# Side-chain swaps in a minibinder against a GCN5-related N-acetyltransferase

The target is a GCN5-related N-acetyltransferase from Alphaproteobacteria.

Target sequence: MSDDVSSWSRHGFEINTDKSRLDRESILKMLGATYWARDVSPENLWTSIVNSRAYGLYSPDGEQAGFGRMVTDYTRFAWMSDVYVLPVHRGDGRGKWIVETMVNDPALASVHRIMLSTTDAHSLYERLGFVTIGDDGDARQLMQLKR

Starting binder sequence: SIHLTPEEAEAIDEELIPYLLRAFKLEAKGATYAEVEALRQDVERAQERVPPTYGMALVLVGILFQLLRRLDRQVAEAEQ

The two are predicted to dock like this:
């Protein structure tokens, strides 16, 4: 699986799992601006990415437009992390598309539980069948998809 | 650890999920070092019977380290 590259295309954009295409500087800049990755050194963040199944989102010009990753051993469980789409590329369902692609990735067919945490994207994940676990009013909430 | 049945995996998940929820509650309210250490000790005990490579267990440990780093940053900021 690590040698296999998967690609999906939609409306001129591409999602691709080839880690050699990832623009390290762009990705670290994107994620370093987020509230969830602020506390992670750039070196540790990159190590996490290279040890995950990584999904690059590319614009029609071939530039890095977004990112997502699954922390997984491909067997029963995956943690969905670091889903991000550049603001200029939001608004056309691309965030939903990358999450759908990751959830439906044939490489993860054995994975029966996908989990994530979010503070502000509940509706996106709920549309895809994720449900909230626990009941925290203002807290970052744990969500899961069992399949 | 490598050959969990679906029932065994579900039982491990059900045991570990409350610790994930507890970690996020501590994050939300602003944890103390004592609270994070208590959680770490509880997680260590719970994971004694869990395969060390089990994915949810690894994620939980990672979240605990993130909580500690957040506390370190908050203390450093409060001291100027």
């Amino acid at each position: 699986m690590s040698d296999d590259v998967s690609s999906w295309s939609r409306h001129g954009f591409e999602i691709n799992t080839d880690k050699s295409r990832l623009d390290r500087e762009s990705i670290l800049k994107m994620l370093g601006a987020t509230y969830w990755a602020r506390d992670v050194s750039p070196e540790n963040l990159w190590t996490s990415i290279v040890n995950s199944r990584a999904y690059g989102l590319y614009s029609p010009d071939g530039e890095q437009a977004g990112f997502g990753r699954m922390v997984t051993d491909y067997t029963r469980f995956a943690w969905m992390s670091d889903v991000y789409v550049l603001p200029v590329h939001r608004g056309d369902g691309r965030g939903k598309w990358i999450v759908e692609t990751m959830v439906n990735d044939p490489a993860l067919a054995s994975v029966h539980r996908i989990m994530l945490s979010t503070t502000d994207a509940h509706s996106l994940y709920e549309r895809l069948g994720f449900v909230t676990i626990g009941d925290d009013g203002d807290a970052r909430q744990l969500m899961q998809l069992k399949r | 650890s490598i050959h969990l049945t679906p029932e065994e995996a579900e039982a491990i998940d059900e045991e570990l999920i409350p610790y994930l929820l507890r970690a996020f509650k501590l994050e939300a309210k602003g944890a103390t070092y004592a609270e994070v250490e208590a959680l770490r000790q509880d997680v260590e005990r719970a994971q004694e019977r869990v395969p060390p490579t089990y994915g949810m267990a690894l994620v939980l440990v990672g979240i605990l380290f993130q909580l500690l780093r957040r506390l370190d940053r908050q203390v450093a900021e409060a001291e100027q």

All structures and effects on binding described here are computed predictions, not measurements.

## Leu21 to Phe

Binder Leu21, on helix 1, rests against target Ile133, Gly134 and Leu142, and is swapped for phenylalanine. Against the parent sequence, this mutant is predicted to lose heavily on binding, so leucine stays.

The mutant cannot be placed reliably on the target, leaving no new contacts to interpret. A flat, rigid ring may fit poorly on a surface that accommodates leucine's branched tip.

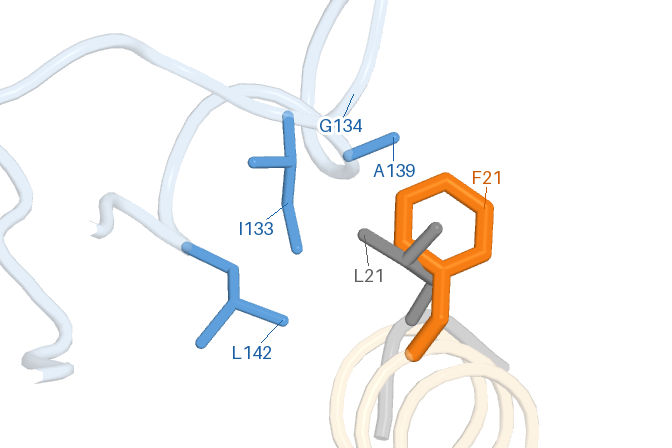
Binder Leu21 (gray) to Phe (orange), with target Ile133, Gly134, Ala139 and Leu142 (blue). Here and below, any dashes link polar atoms that lie close in one sampled model; a bond that most other predictions lack is treated as absent in the text.

## Asp13 to Met

Binder Asp13, on helix 1, lies against target Arg113 and forms a salt bridge with it. With methionine here, the mutant looks like a better binder in the prediction, and it becomes the parent sequence.

Met13 meets target Phe77. On binder helix 3, Met56 gains target Thr72 and Asp73, and Val59 gains target Val71, while binder Phe24 and Val59 leave target Trp79. The new nonpolar packing may outweigh the lost charge pair.

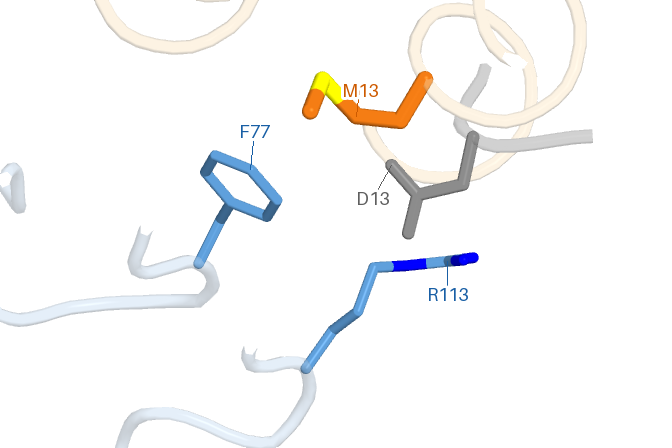
Binder Asp13 to Met, with target Phe77 and Arg113.

## Leu21 to Ser

Serine replaces binder Leu21, which covers target Ile133, Gly134 and Leu142. All told, the mutant is expected to bind more weakly, and it is set aside.

Ser21 only grazes target Ile133, Ala139 and Leu142. A short, polar side chain probably leaves exposed much of the hydrophobic surface that leucine shields from water.

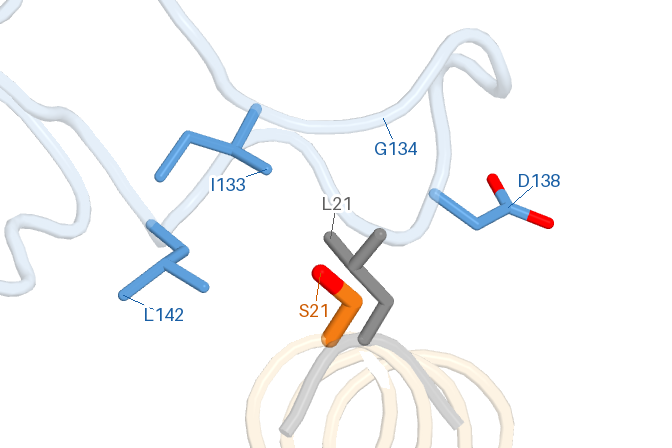
Binder Leu21 to Ser, with target Ile133, Gly134, Asp138 and Leu142.

## Arg73 to Leu

Binder Arg73, on helix 3, forms a salt bridge with target Asp39 and is changed to leucine. Predicted binding is essentially unchanged, and the parent sequence stands.

Leu73 still leans on target Asp39, without the charge pairing. The salt bridge may contribute little, as is common where water competes for both charges.

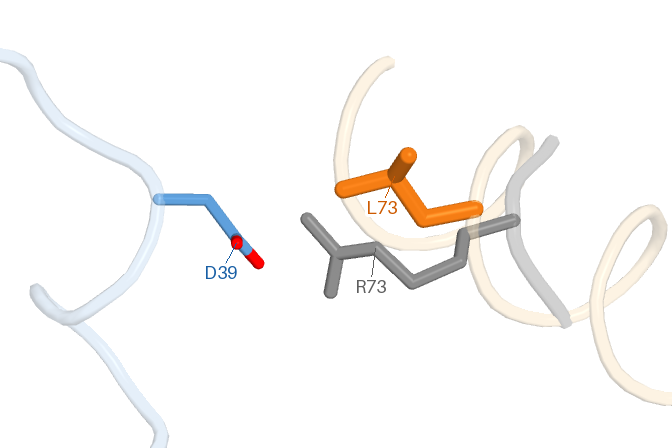
Binder Arg73 to Leu, with target Asp39.

## Phe24 to Ser and Ile63 to Ala

Two binder side chains are shortened together: Phe24 on helix 1, which contacts target Ser117, Gln141 and Leu142, and Ile63 on helix 3, which contacts target Trp79. Against the parent sequence, the pair likely loses by a wide margin in computed binding and is dropped.

No dependable bound arrangement emerges. Removing hydrophobic bulk from both helices plausibly undermines the interface, although the cost cannot be divided between the swaps.

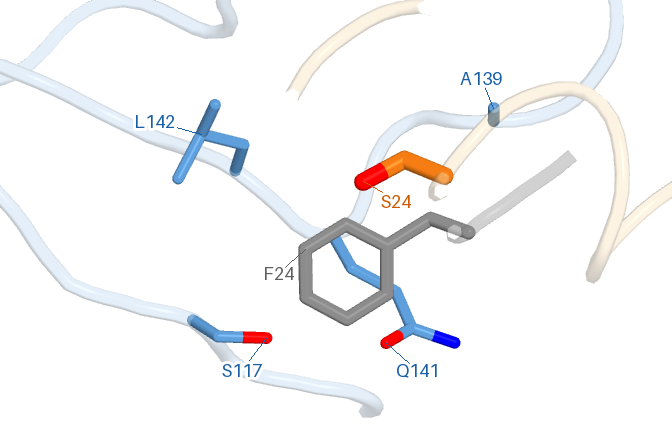
Binder Phe24 to Ser, with target Ser117, Ala139, Gln141 and Leu142.

## Glu10 to Tyr and Ile17 to Trp

On binder helix 1, Glu10 forms salt bridges with target Arg113 and Lys146, while Ile17 sits against target Met115. With tyrosine and tryptophan in their places, the modelled mutant looks like a far worse binder and is not kept.

Its position on the target is uncertain. Tyrosine removes a charge that complements two basic residues, and tryptophan may crowd the target's strands; either could be responsible.

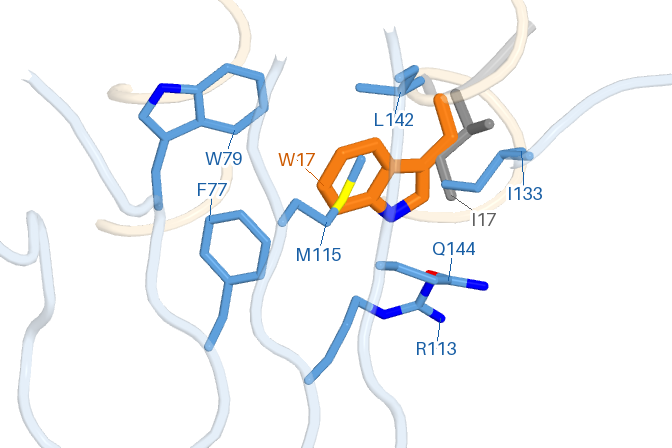
Binder Ile17 to Trp, laid onto the earlier design's pose, with target Phe77, Trp79, Arg113, Met115, Ile133, Leu142 and Gln144.

## Lys25 to Glu

Binder Lys25, on helix 1, brushes the target loop at Gly137, Asp138 and Ala139, and glutamate reverses its charge. Overall, this mutant is predicted to bind more weakly, so lysine remains.

Glu25 lies near the likewise negative target Asp138. Repulsion is the likely cause, since charges can influence each other without close packing.

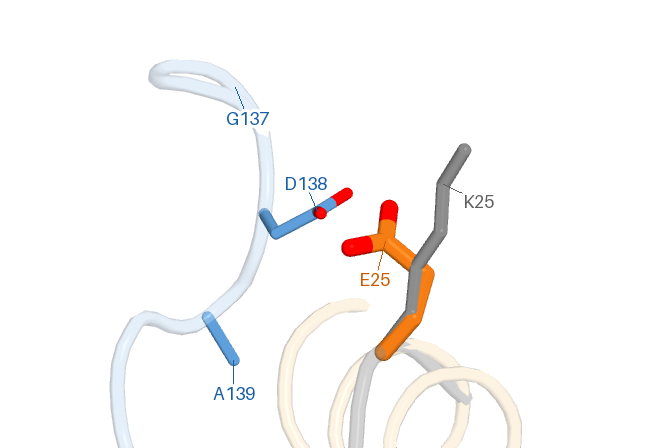
Binder Lys25 to Glu, with target Gly137, Asp138 and Ala139.

## Met13 to Asp and Gly55 to Val

Binder Met13, which contacts target Phe77, reverts to aspartate, while binder Gly55, on helix 3 and without a consistent target partner, becomes valine. The prediction is for improved binding, and this mutant becomes the parent sequence.

Asp13 forms salt bridges with target Arg76 and Arg113, and Val55 nestles against target Val71, Thr72, Asp73 and Phe77. Binder Phe24 and Val59 regain target Trp79, and binder Leu20 moves from target Leu142 to Met115. Binder Glu14 loses its bridge to target Lys146, and binder Met56 leaves target Thr72.

Only Val55 now distinguishes the design from the start, so it accounts for the gain over that sequence, probably by filling space that glycine leaves empty. Whether aspartate or methionine serves better alongside it is unresolved.

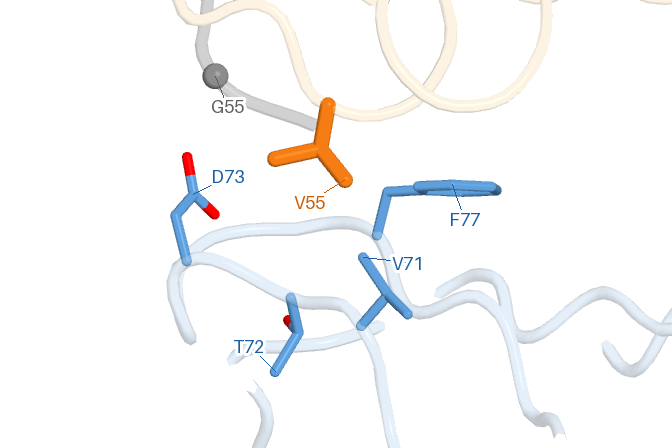
Binder Gly55 to Val, the old binder laid onto the new pose, with target Val71, Thr72, Asp73 and Phe77.

## Leu20 to Met and Phe65 to Asp

Binder Leu20, on helix 1, touches target Met115, whereas binder Phe65, on helix 3, has no lasting target contact. Against the parent sequence, swapping them for methionine and aspartate is predicted to win on binding, and both swaps are carried forward.

Met20 spans target Trp79, Met115 and Leu142, and binder Val59 picks up target Val71. Asp65 stays out of the interface. Methionine's flexible chain may follow this hydrophobic surface well, but neither swap is tested alone.

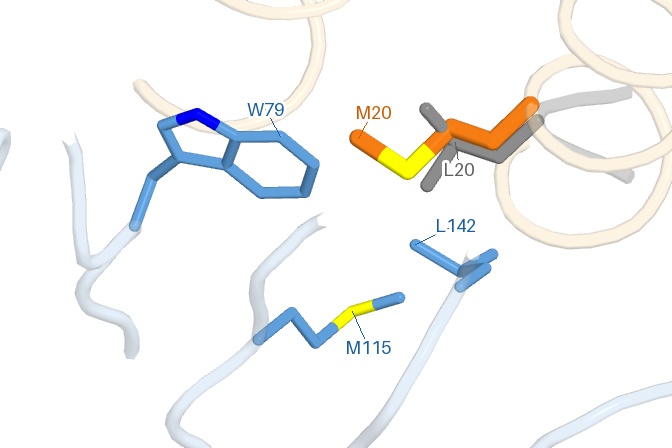
Binder Leu20 to Met, with target Trp79, Met115 and Leu142.

## Ala9 to Trp and Met20 to Val

On binder helix 1, Ala9 lies against target Arg76, and Met20 against target Trp79, Met115 and Leu142. The mutant carrying Trp9 and Val20 looks, by computation, like a much worse binder and is discarded.

Trp9 still meets target Arg76, but Val20 reaches only target Leu142. Binder Glu10 and Tyr54 lose their polar links to target Arg76, and binder Val55 loses target Val71. Valine may be too short, tryptophan may disturb the arginine's partners, or both.

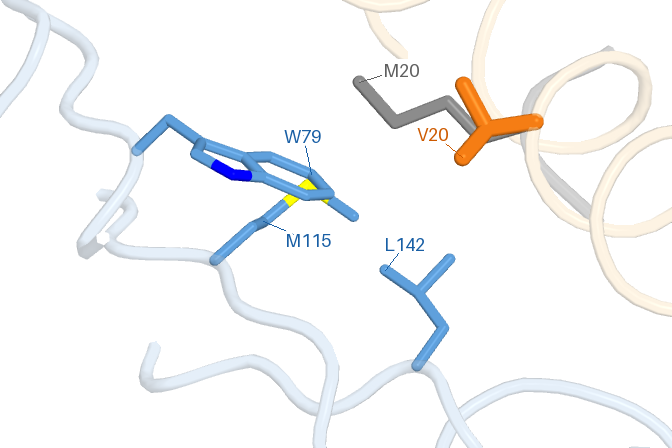
Binder Met20 to Val, with target Trp79, Met115 and Leu142.

## Arg70 to Lys and Glu77 to Lys

Two residues of binder helix 3 become lysine: Arg70, which skims target Tyr35 and Asp39, and Glu77, which skims target Arg38. All told, the mutant is expected to bind about the same, and the parent sequence is retained.

Neither lysine holds a stable target contact. Both positions seem too peripheral for these swaps to matter.

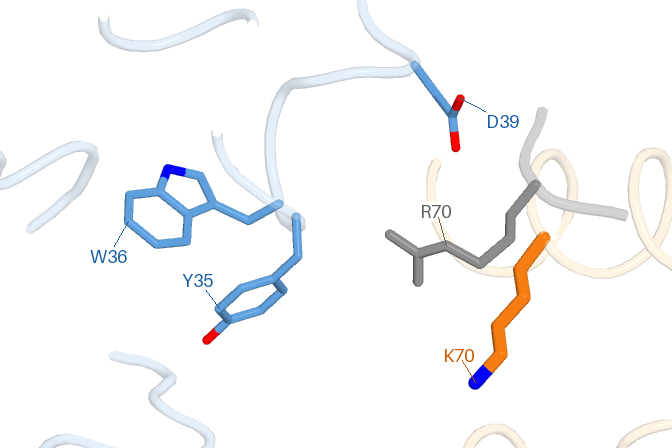
Binder Arg70 to Lys, with target Tyr35, Trp36 and Asp39.

## Arg73 to Gln

Glutamine replaces binder Arg73, which now lies along target Arg38 and Asp39, close to the positive charge of the first and salt-bridged to the second. Computed binding shows no real change, so arginine stays.

Gln73 makes only glancing contact with target Asp39. Removing an attraction and a repulsion together may leave the balance level.

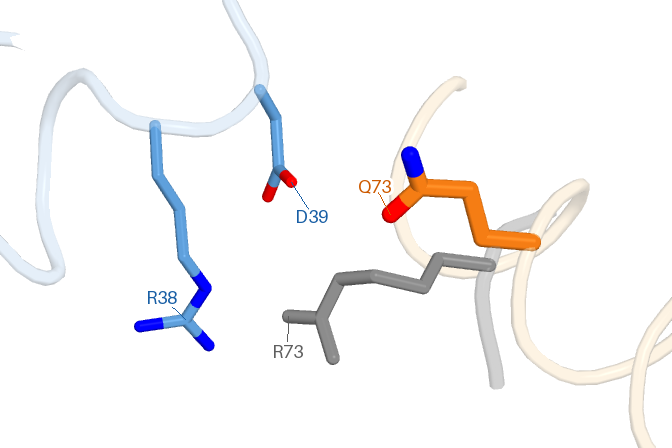
Binder Arg73 to Gln, with target Arg38 and Asp39.

## Met20 to Leu and Val59 to Ile

Binder Met20 contacts target Trp79, Met115 and Leu142, and binder Val59 contacts target Val71 and Trp79. Against the parent sequence, leucine and isoleucine at these positions likely tie on predicted binding, and they are not adopted.

Each new residue keeps its predecessor's partners. Both sites appear to accept similar aliphatic side chains, which cautions against treating methionine as essential at position 20.

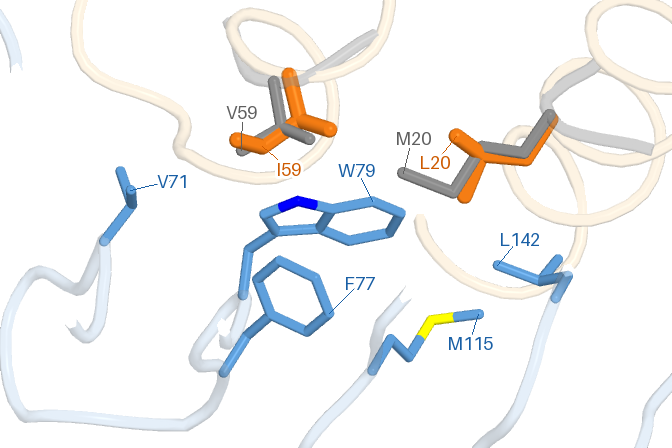
Binder Met20 to Leu and Val59 to Ile, with target Val71, Phe77, Trp79, Met115 and Leu142.

## Met56 to Asn

Binder Met56, on helix 3, presses against target Phe77 and is swapped for asparagine. In the prediction, this mutant looks like a far worse binder, and methionine is kept.

Asn56 finds no steady partner. Binder Val59 and Leu60 now meet target Phe77, while binder Val55 loses target Val71 and Thr72, and binder Tyr54 loses its hydrogen bond to target Arg76. The short amide presumably cannot replace methionine against the aromatic ring, and the neighbouring packing shifts as a result.

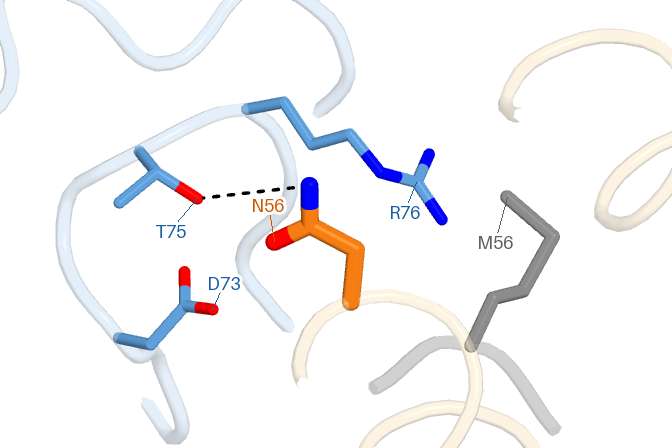
Binder Met56 to Asn, the old binder laid onto the new pose, with target Asp73, Thr75 and Arg76.

## Ile17 to Val and Glu27 to Gly

On binder helix 1, Ile17 touches target Met115 and Glu27 hydrogen-bonds to target Gln141. On balance, the mutant with valine and glycine here is modelled as binding no differently, and it is not taken forward.

Val17 keeps target Met115, while Gly27 has no regular contact. Binder Glu14 and Lys25 gain salt bridges to target Lys146 and Asp136, respectively. Binder Met20 and Leu21 lose target Leu142, and binder Tyr54 loses its bond to target Arg76. These gains and losses may offset each other.

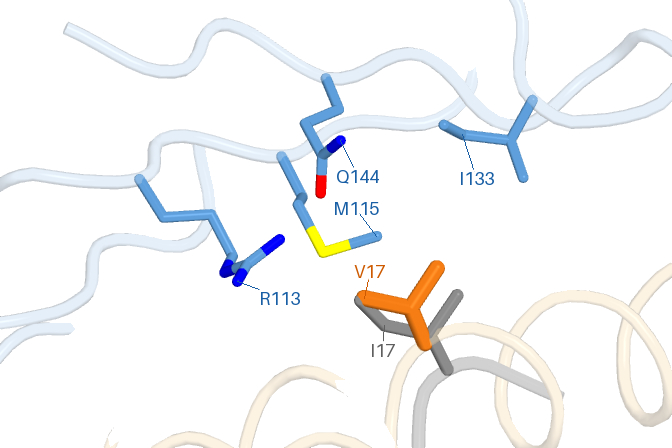
Binder Ile17 to Val, with target Arg113, Met115, Ile133 and Gln144.

## Gln66 to Ile

Binder Gln66, on helix 3, rests on target Val40 and becomes isoleucine. Binding is predicted to be about level with the parent sequence, which stays in place.

Ile66 also rests on target Val40. Glutamine's methylene groups may already supply what this small nonpolar contact can use.

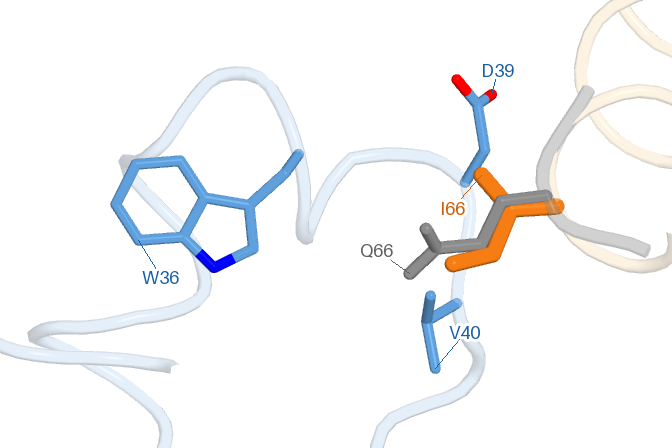
Binder Gln66 to Ile, with target Trp36, Asp39 and Val40.

## Ala9 to Gln and Leu21 to Trp

Binder Ala9 adjoins target Arg76, and binder Leu21 fits against target Ile133, Gly134, Asp138 and Leu142. Against the parent sequence, the swaps to glutamine and tryptophan are expected to lose on binding, and neither is kept.

Gln9 touches and hydrogen-bonds to target Arg76, which loses its salt bridge with binder Glu10. Trp21 lies on target Gly134 and Asp135, away from leucine's hydrophobic partners. A poor fit for the ring would agree with the phenylalanine mutant, though Gln9 may share the cost.

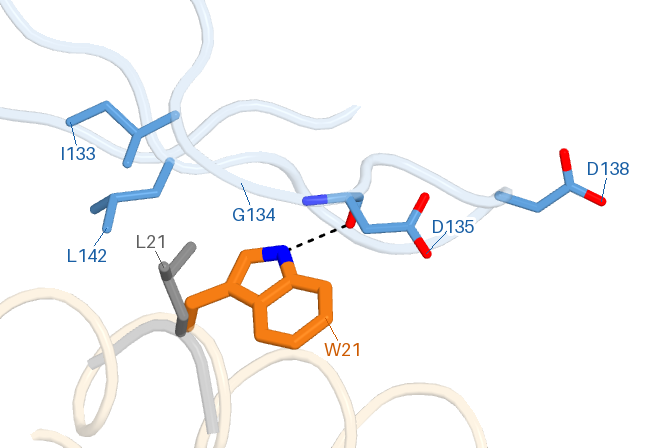
Binder Leu21 to Trp, with target Ile133, Gly134, Asp135, Asp138 and Leu142.

## The design with Leu20 to Met, Gly55 to Val and Phe65 to Asp

The best design overall carries these three swaps. It is predicted to bind far better than the start, with a confidently modelled interface.

Final binder sequence: SIHLTPEEAEAIDEELIPYMLRAFKLEAKGATYAEVEALRQDVERAQERVPPTYVMALVLVGILDQLLRRLDRQVAEAEQ

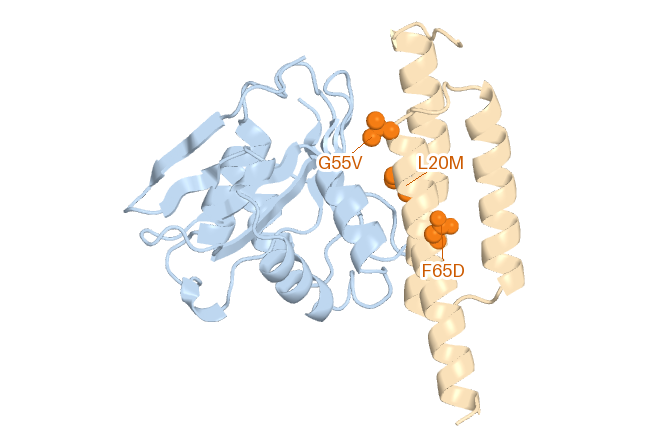
The final complex, with the target in pale blue, the binder in pale orange and the side chains that differ from the start as orange spheres.

The predictions favor a hydrophobic face, built from binder helices 1 and 3, over the target strands bearing Val71, Phe77, Trp79, Met115 and Leu142. The clearest binder preferences are valine at 55, methionine at 56 and leucine at 21. Paired swaps suggest, less directly, keeping Phe24 and Ile63, with methionine or leucine at 20 and valine or isoleucine at 17 and 59.

Around this face, the predictions favor complementary charge. Binder Glu10, Asp13 and Glu14 pair with the basic patch at target Arg76 and Arg113, although methionine also serves at 13, and binder Lys25 suits the target's acidic loop. Binder positions 66, 70, 73 and 77 tolerate the swaps tried.

The predictions argue against an aromatic or small polar residue at binder position 21, a short polar one at 56 and an acid at 25. They also disfavor shrinking 24 and 63 together, placing large aromatics at both 10 and 17, and combining a bulky residue at 9 with a short one at 20.